# Shaping a minibinder for an archaeal peptidase-domain protein

The target is an archaeal protein containing a peptidase S24/S26A/S26B/S26C domain, and the chain shown may be only one domain of it.

Target sequence: MNPQRVQISGNSMWPTFPEGTLFTLETNPKEIKEHDLVLAIHPNSSDVKIVKRIQSINGEWVFVVGDNPDPLSSDDSHNFGPIHIDNILGICTPLME

Starting minibinder, 85 residues: SKLEESLERAARLLLEGDEDESTVKLRFDQEDVDLSYVLKNADELLDEYFGNPDRSYTADIELFNDDDDGSSFLEIEITLYRKEQ

The two are predicted to dock like this:
Amino acid sequence: MNPQRVQISGNSMWPTFPEGTLFTLETNPKEIKEHDLVLAIHPNSSDVKIVKRIQSINGEWVFVVGDNPDPLSSDDSHNFGPIHIDNILGICTPLME
Amino acid sequence: SKLEESLERAARLLLEGDEDESTVKLRFDQEDVDLSYVLKNADELLDEYFGNPDRSYTADIELFNDDDDGSSFLEIEITLYRKEQ
């Protein structure tokens, strides 16, 4: 298995994960759960990847949110609704450095 | 495809060398390559081009993702090693 990582830019996960934060990435995860941080495909722009936190899971639909309390700083499920589990590329775990 | 062309070229460059260890770094932009496909299929894809009975390889894969402007790119650093017989 080749190690995979994600480095983020932007403020949607501030203050928890500021711009430049590095994560390990587990692609094709066998299971996901509430509060997991995930890399996903934006439902309205397949070119766009997002890093968000799972707030809730209902069947195959996942409500994802940014940690930033400013609603203008996170384009997430408050804007586009829940996303299908197939749009989840992997689970992100922050690297301590 | 640009992905296949880049991987084939990298594999040829690394295999043509006679060093015990050699490295190449590749960059893939979202405009040219489906980055989600690469991330989901990386192990199989890299094994296809760098898997070799006489050599082993390692790869480090890093996605740079900007939530604000929607841009991303992928860097893959591949190192090929000569196996002992």
């Amino acid at each position: 298995m080749n190690p995979q990582r994600v480095q983020i830019s932007g403020n949607s996960m501030w203050p928890t994960f500021p711009e430049g934060t590095l994560f390990t990435l587990e692609t094709n995860p066998k299971e996901i759960k509430e509060h997991d941080l995930v890399l996903a495909i934006h439902p309205n722009s397949s070119d766009v990847k997002i890093v968000k936190r799972i707030q809730s899971i209902n069947g195959e639909w996942v409500f994802v949110v940014g940690d930033n309390p400013d609603p203008l700083s996170s384009d997430d499920s408050h804007n586009f609704g829940p996303i299908h589990i197939d749009n989840i590329l992997g689970i992100c775990t922050p690297l301590m450095e | 495809s640009k992905l296949e062309e880049s991987l084939e070229r990298a594999a040829r460059l690394l295999l043509e060398g006679d060093e015990d260890e050699s490295t190449v770094k590749l960059r893939f932009d979202q405009e040219d390559v489906d980055l989600s496909y690469v991330l989901k299929n990386a192990d199989e894809l890299l094994d296809e081009y760098f898997g070799n009975p006489d050599r082993s390889y390692t790869a480090d894969i890093e996605l740079f993702n900007d939530d604000d402007d929607g841009s991303s790119f992928l860097e893959i650093e591949i190192t090929l090693y000569r196996k002992e017989q």

The site centres on the target's strand from Q4 to S9, along with its N-terminus and nearby residues such as K49, K52 and L89. The binder's second strand pairs with that strand through backbone hydrogen bonds from I61, L63 and N65. Its second helix reaches target M1, N2, Q4, N28 and L89, while binder D67, in the loop after the strand, meets target S9, S12 and K52.

Every structure and outcome here is a computed prediction, and none has been checked by experiment. Each variant is built on the running best, initially the starting design, and all mutations are in the binder.

## 1. Y57V+E62K+D66H

We need a binder at least as good as the running best. Does Y57V+E62K+D66H clear that bar?

Prediction: No, it falls far short, and no reliable complex emerges. In the running best, binder Y57 grazes target N2, E62 lies against target R5, and D66 rests on target S9. A lysine beside that arginine may be repelled, but any of the three mutations could contribute.

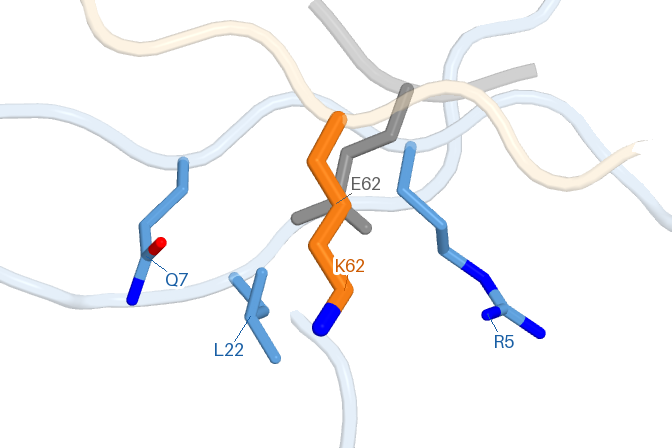
E62K near target R5, Q7 and L22, with the old side chain gray, the new one orange and target residues blue. Dashes in these pictures mark polar contacts in a single prediction; the text follows the consensus of the predictions, so the two can differ.

## 2. I61V+D67A

Suppose someone swaps in I61V+D67A. Is that an upgrade for binding?

Prediction: No, more of a wash, so it is not kept. Strand residue V61 retains backbone bonding to target R5 but loses it to P3. A67 gives up the salt bridge to target K52, and several contacts with target N2 disappear. New hydrogen bonds from binder D68 and G70 to the backbone of target N11 and K49 may compensate.

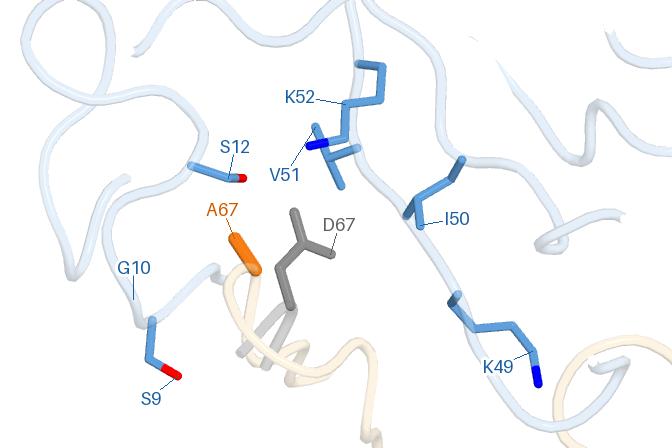
D67A among target S9, S12, K49 and K52.

## 3. S36T+K40Y

Could you say whether S36T+K40Y is a favourable change for binding the target?

Prediction: Neutral, and the running best stands. Both helix positions still lean on target L89. Y40 rests against target N28, where K40 makes a backbone hydrogen bond. Threonine stays small and tyrosine offers nonpolar surface, as lysine's stem does, which may be why the pair is tolerated.

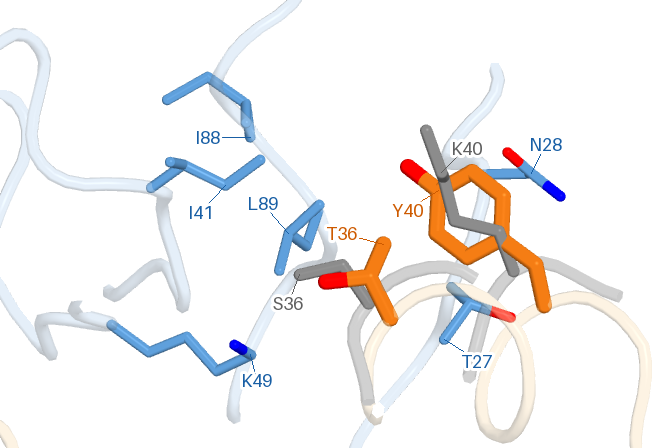
S36T+K40Y beside target N28, I41 and L89.

## 4. D43N+F64A

Does the D43N+F64A variant at least match the running best?

Prediction: No, it misses by a wide margin, with no dependable placement on the target. Before mutation, helix residue D43 touches target M1 and hydrogen-bonds to N2, while strand residue F64 covers target Q7. Losing a negative charge near the target's N-terminus could hurt, as could removing the ring.

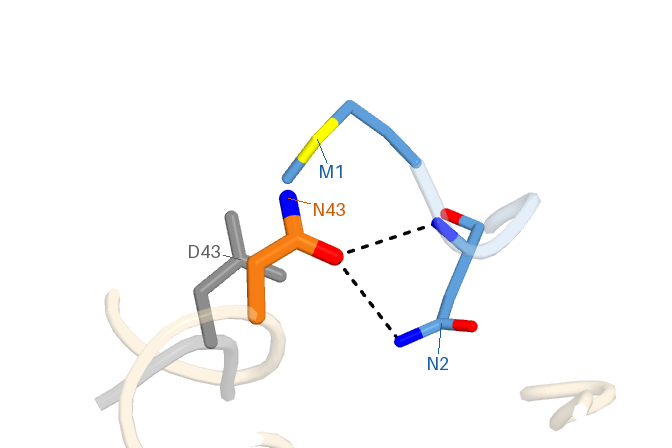
D43N next to target M1 and N2.

## 5. E62Q+F64N+D67S

If we swap in E62Q+F64N+D67S, do we get an upgrade?

Prediction: No, a large downgrade. Q62 stays against target R5 and adds a hydrogen bond to Q7, but N64 hardly reaches target Q7. S67 bonds to target S9 and S12 without bridging to K52. Since variant 2 loses that bridge at no net cost, the missing F64 ring is a plausible suspect, though it is not isolated.

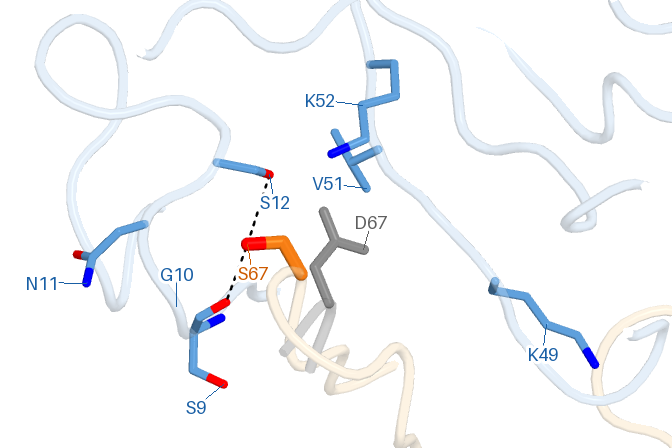
D67S with target S9, N11, S12 and K52.

## 6. A42H+D43T

Would you call A42H+D43T favourable for binding?

Prediction: No, strongly unfavourable, and the bound arrangement becomes uncertain. In the original helix, A42 only brushes target Q4, and D43 engages target M1 and N2. Histidine may crowd its surroundings, while threonine removes a charge and is a modest helix former.

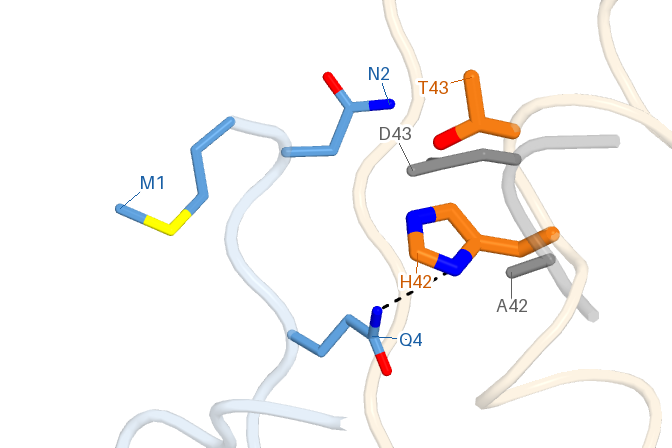
A42H+D43T near target M1, N2 and Q4.

## 7. S36N+E62Y+L63F

The running best sets the bar. Does S36N+E62Y+L63F clear it?

Prediction: No, it lands far below. N36 leaves target L89 for I41 and hydrogen-bonds to target S46 and K49. Y62 gains a hydrogen bond to target R5, and F63 keeps the strand pairing while touching target V6, L39 and now K49. These contacts do not explain the loss, so a busier interface is no guarantee of a better one.

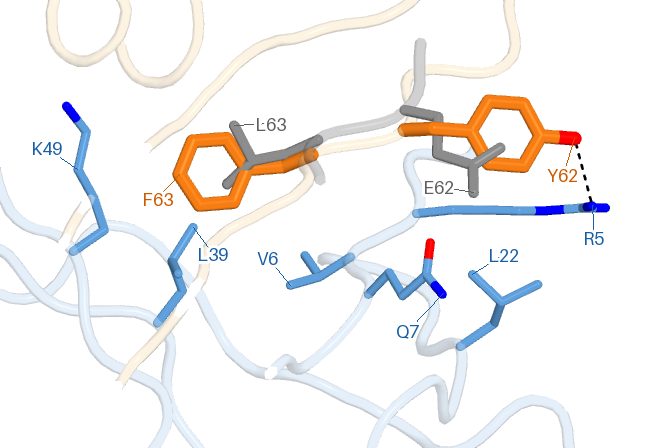
E62Y+L63F against target R5, V6, L39 and K49.

## 8. A59L+D67Q

Suppose we introduce A59L+D67Q. Is binding upgraded?

Prediction: No, it is about the same, and neither mutation is carried forward. On the strand, L59 largely lets go of target N2. Q67 trades the salt bridge for packing against target I8, S9, G10 and V51, while binder G70 gains backbone bonding to target K49. Gains and losses may cancel.

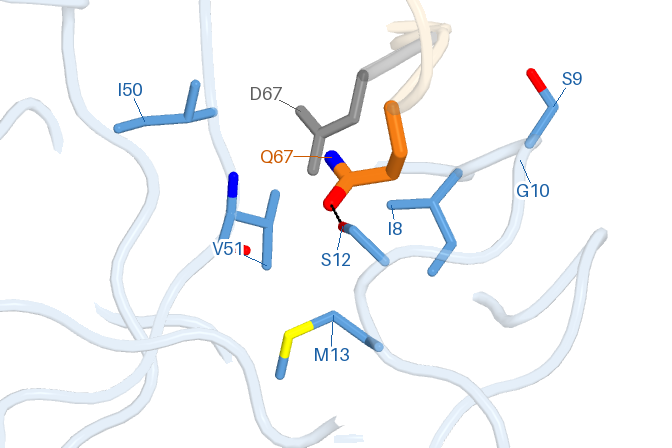
D67Q among target I8, S9, G10, S12 and V51.

## 9. L35F+E62F+L63R

Can anyone say whether L35F+E62F+L63R favours binding?

Prediction: It is very unfavourable, leaving no trustworthy bound structure. Beforehand, helix residue L35 skims target K49, E62 meets target R5, and L63 sits on target V6 and L39. Putting a charged arginine on that hydrophobic patch is probably costly, although the two new rings may share the blame.

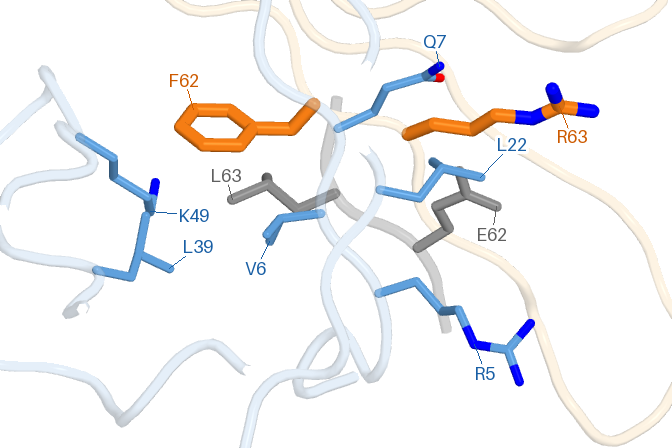
E62F+L63R with target R5, V6, Q7 and L39.

## 10. L39Y+L46F

We want nothing weaker than the running best. Does L39Y+L46F qualify?

Prediction: No, it trails badly and cannot be placed with confidence. Binder L39 ordinarily hydrogen-bonds through its backbone to target Q4, and binder L46 has only glancing contact with target N2. With so little side-chain contact to lose, the larger rings may instead disturb how the helix fits into the binder.

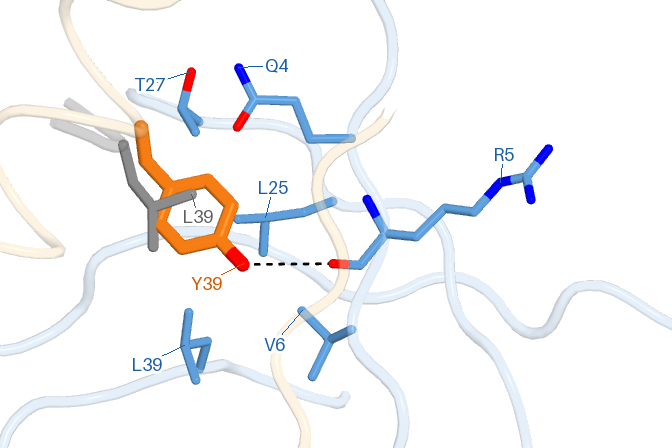
Binder L39Y near target Q4, V6, L25 and T27.

## 11. S36N+L46R+F64Q

Imagine swapping in S36N+L46R+F64Q. Would that be a step up?

Prediction: No, a long step down, with no clear binding mode. The original S36 touches target L89, L46 just reaches target N2, and F64 lies on target Q7. Two hydrophobic residues become polar or charged, which could weaken both fold and interface.

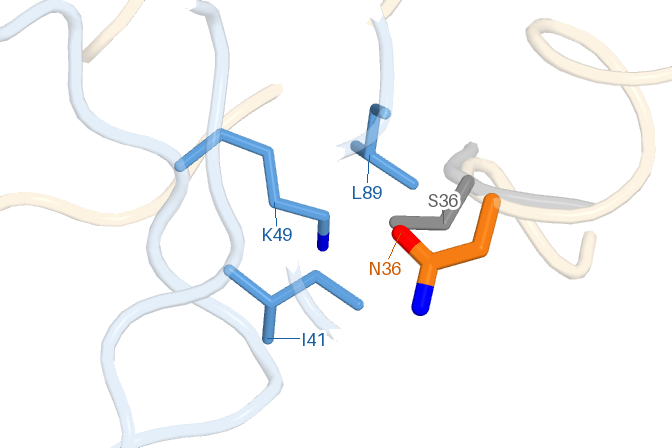
S36N beside target I41, K49 and L89.

## 12. D66N+D67E

Is D66N+D67E a favourable change for binding?

Prediction: Yes, favourable, and it becomes the running best. N66 still rests on target S9. E67 preserves the bonds to target S9 and S12 and the salt bridge to K52, and adds packing against target I50. Glutamate's extra methylene plausibly supplies that contact without sacrificing charge, but the credit belongs to the pair.

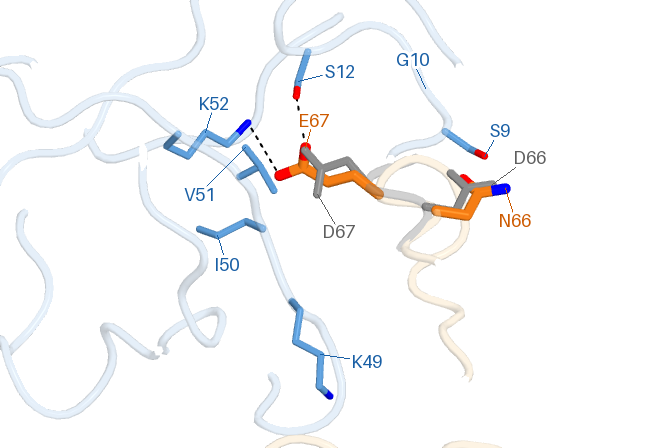
D66N+D67E with target S9, S12, I50 and K52.

## 13. D60S+E67F+D68E

With N66 and E67 in place, does D60S+E67F+D68E clear the bar?

Prediction: No, it falls far short and yields no convincing complex. In the running best, D60 lightly touches target P3, and D68 skirts target S9 to N11. E67 has more to lose, as phenylalanine can form neither side-chain hydrogen bonds nor the bridge to target K52. Variants 2 and 8 cope without that bridge, so ring bulk or the accompanying mutations may matter more.

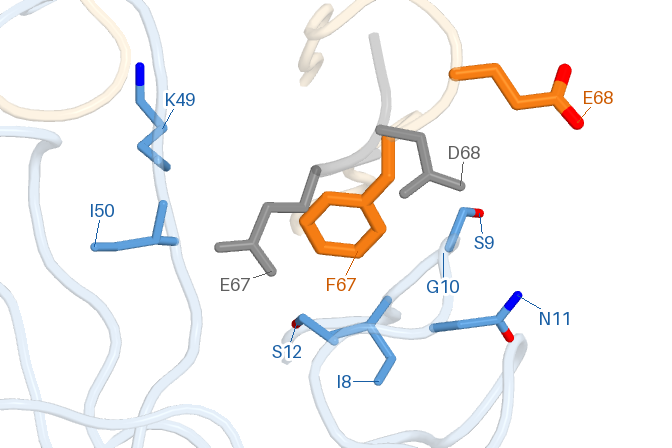
E67F+D68E laid onto the earlier design's pose, near target S9, N11, S12 and I50.

## 14. S36K+D68N+S72K

Suppose S36K+D68N+S72K goes in. Is that an upgrade?

Prediction: No, a severe downgrade, with the binder's position unresolved. Before the change, S36 lies against target L89, while loop residues D68 and S72 make faint contacts, the latter with target D47 and K49. All three mutations make the binder more positive, which may suit a site bearing K49 and K52 poorly.

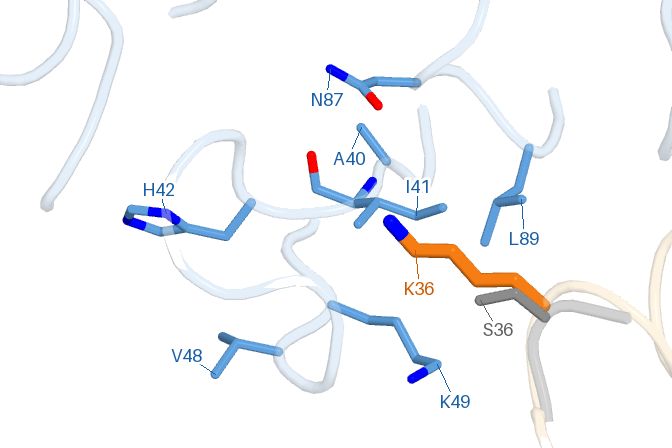
S36K laid onto the earlier design's pose, near target I41, K49 and L89.

## 15. A42P+N66D

Could you tell me whether A42P+N66D helps binding?

Prediction: No, it is unfavourable. P42, like alanine, scarcely meets target Q4, and the restored D66 hydrogen-bonds to target S9. Proline lacks the backbone NH that a helix relies on and may distort this one. Its presence prevents a clean reading of what N66 is worth.

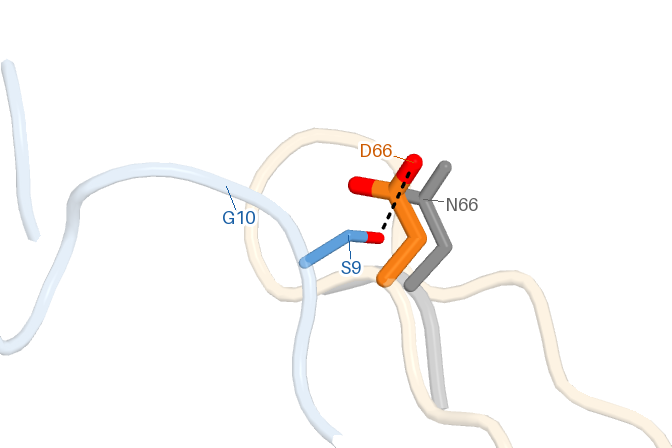
N66D beside target S9 and G10.

## 16. S36W+L63M+E67Y

Is the S36W+L63M+E67Y variant at least as good as the running best?

Prediction: No, it is far worse, and no credible docked arrangement appears. Three contact points change together: S36 on target L89, L63 on target V6 and L39, and E67 on target I50 and K52. Methionine remains hydrophobic, but tryptophan and tyrosine may be too bulky for their places.

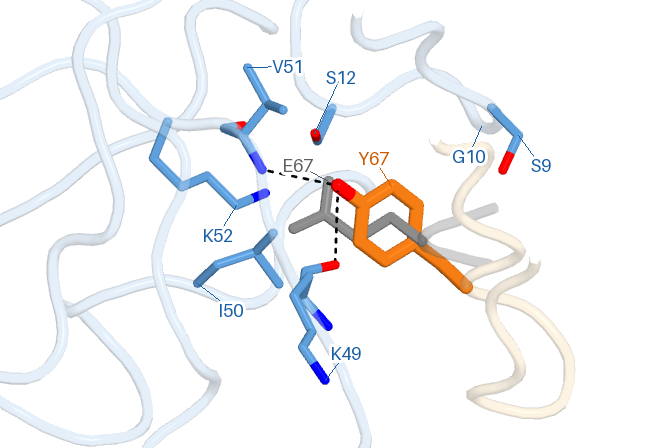
E67Y among target S9, S12, I50 and K52.

## 17. L46R+S72T

Say we substitute L46R+S72T. Does binding move up?

Prediction: No, it drops sharply, and the complex is no longer well defined. Binder L46 and S72 are peripheral, grazing target N2 and target D47 and K49 respectively, so contacts explain little. Every variant replacing L46 fares badly, hinting that this leucine supports the binder's fold, though it never changes alone.

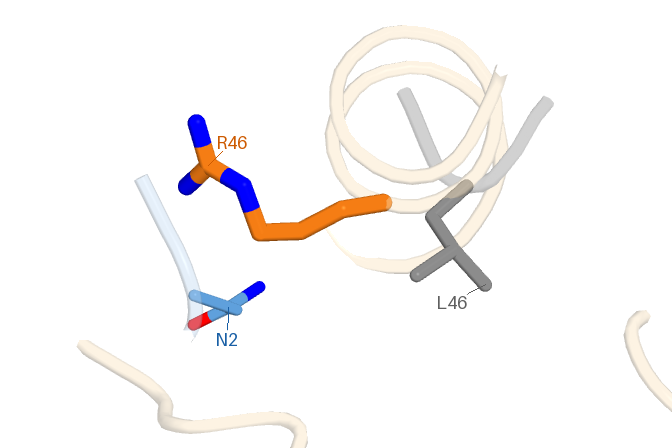
L46R near target N2.

## 18. T58S+D69P+E84P

Would you judge T58S+D69P+E84P a favourable change?

Prediction: Yes, and all three mutations join the running best. S58 remains marginal at target N2, and position 84 has no lasting target contact before or after. P69 now rests on target V48, and binder Q30 gains contact with target D47, although E67 loses its backbone pairing with target S9. Proline at 69 may stiffen the loop and offer a nonpolar face to the valine, but its share is not isolated.

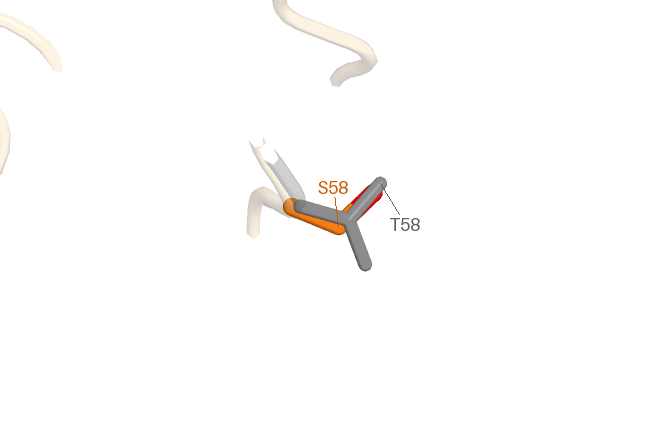
T58S, with no target residue close enough to be drawn.

## 19. E62M+L63E

We again need to match the running best. Does E62M+L63E manage it?

Prediction: No, it falls far short. M62 extends its packing from target R5 to V6 and L22. E63 keeps the strand pairing and forms a salt bridge with target K49, but loses leucine's contact with target V6 and L39. The bridge probably cannot repay that hydrophobic loss, and removing E62's charge beside target R5 may add to the cost.

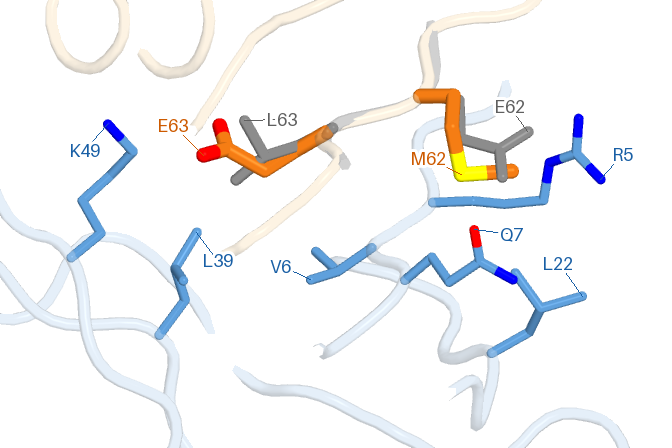
E62M+L63E with target R5, V6, L22, L39 and K49.

## What this target wants from a binder

The overall best is variant 18, which carries T58S+D66N+D67E+D69P+E84P. It is predicted to bind better than the start, with a confidently modelled interface.

Final sequence: SKLEESLERAARLLLEGDEDESTVKLRFDQEDVDLSYVLKNADELLDEYFGNPDRSYSADIELFNNEDPGSSFLEIEITLYRKPQ

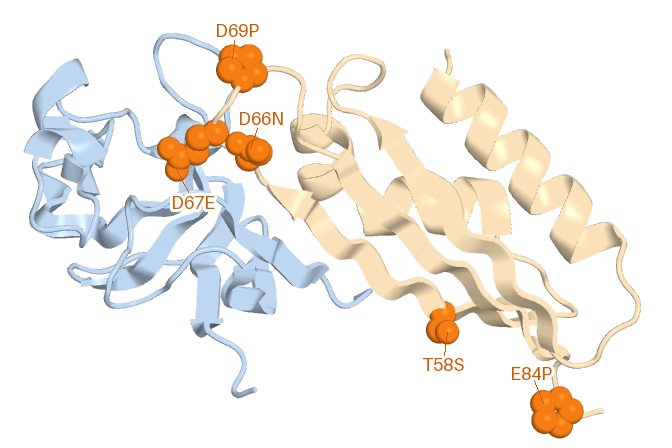
The whole final complex, with the target pale blue, the binder pale orange and side chains that differ from the start as orange spheres.

The predictions favour an intact central strand, with binder I61, L63 and N65 pairing along target P3 to S9. They prefer leucine at 63 against target V6 and L39, glutamate at 62 beside target R5, and phenylalanine at 64 over target Q7. Every variant altering positions 62 to 64 fares far worse.

In the helix, they favour a small serine or threonine at 36 against target L89, aspartate at 43 by target M1 and N2, and the leucines at 39 and 46. Position 40 accepts lysine or tyrosine.

The loop after the strand appears most adaptable. The preferred combination places N66 beside an E67 that reaches target I50 and K52, with P69 on target V48. Alanine and glutamine at 67 are tolerated in the combinations tried.

The predictions argue against charge at 63, aromatic rings at 67, large residues at 36, histidine or proline at 42, and added positive charge around the site. Because every variant combines mutations, each of these single-position preferences remains an inference.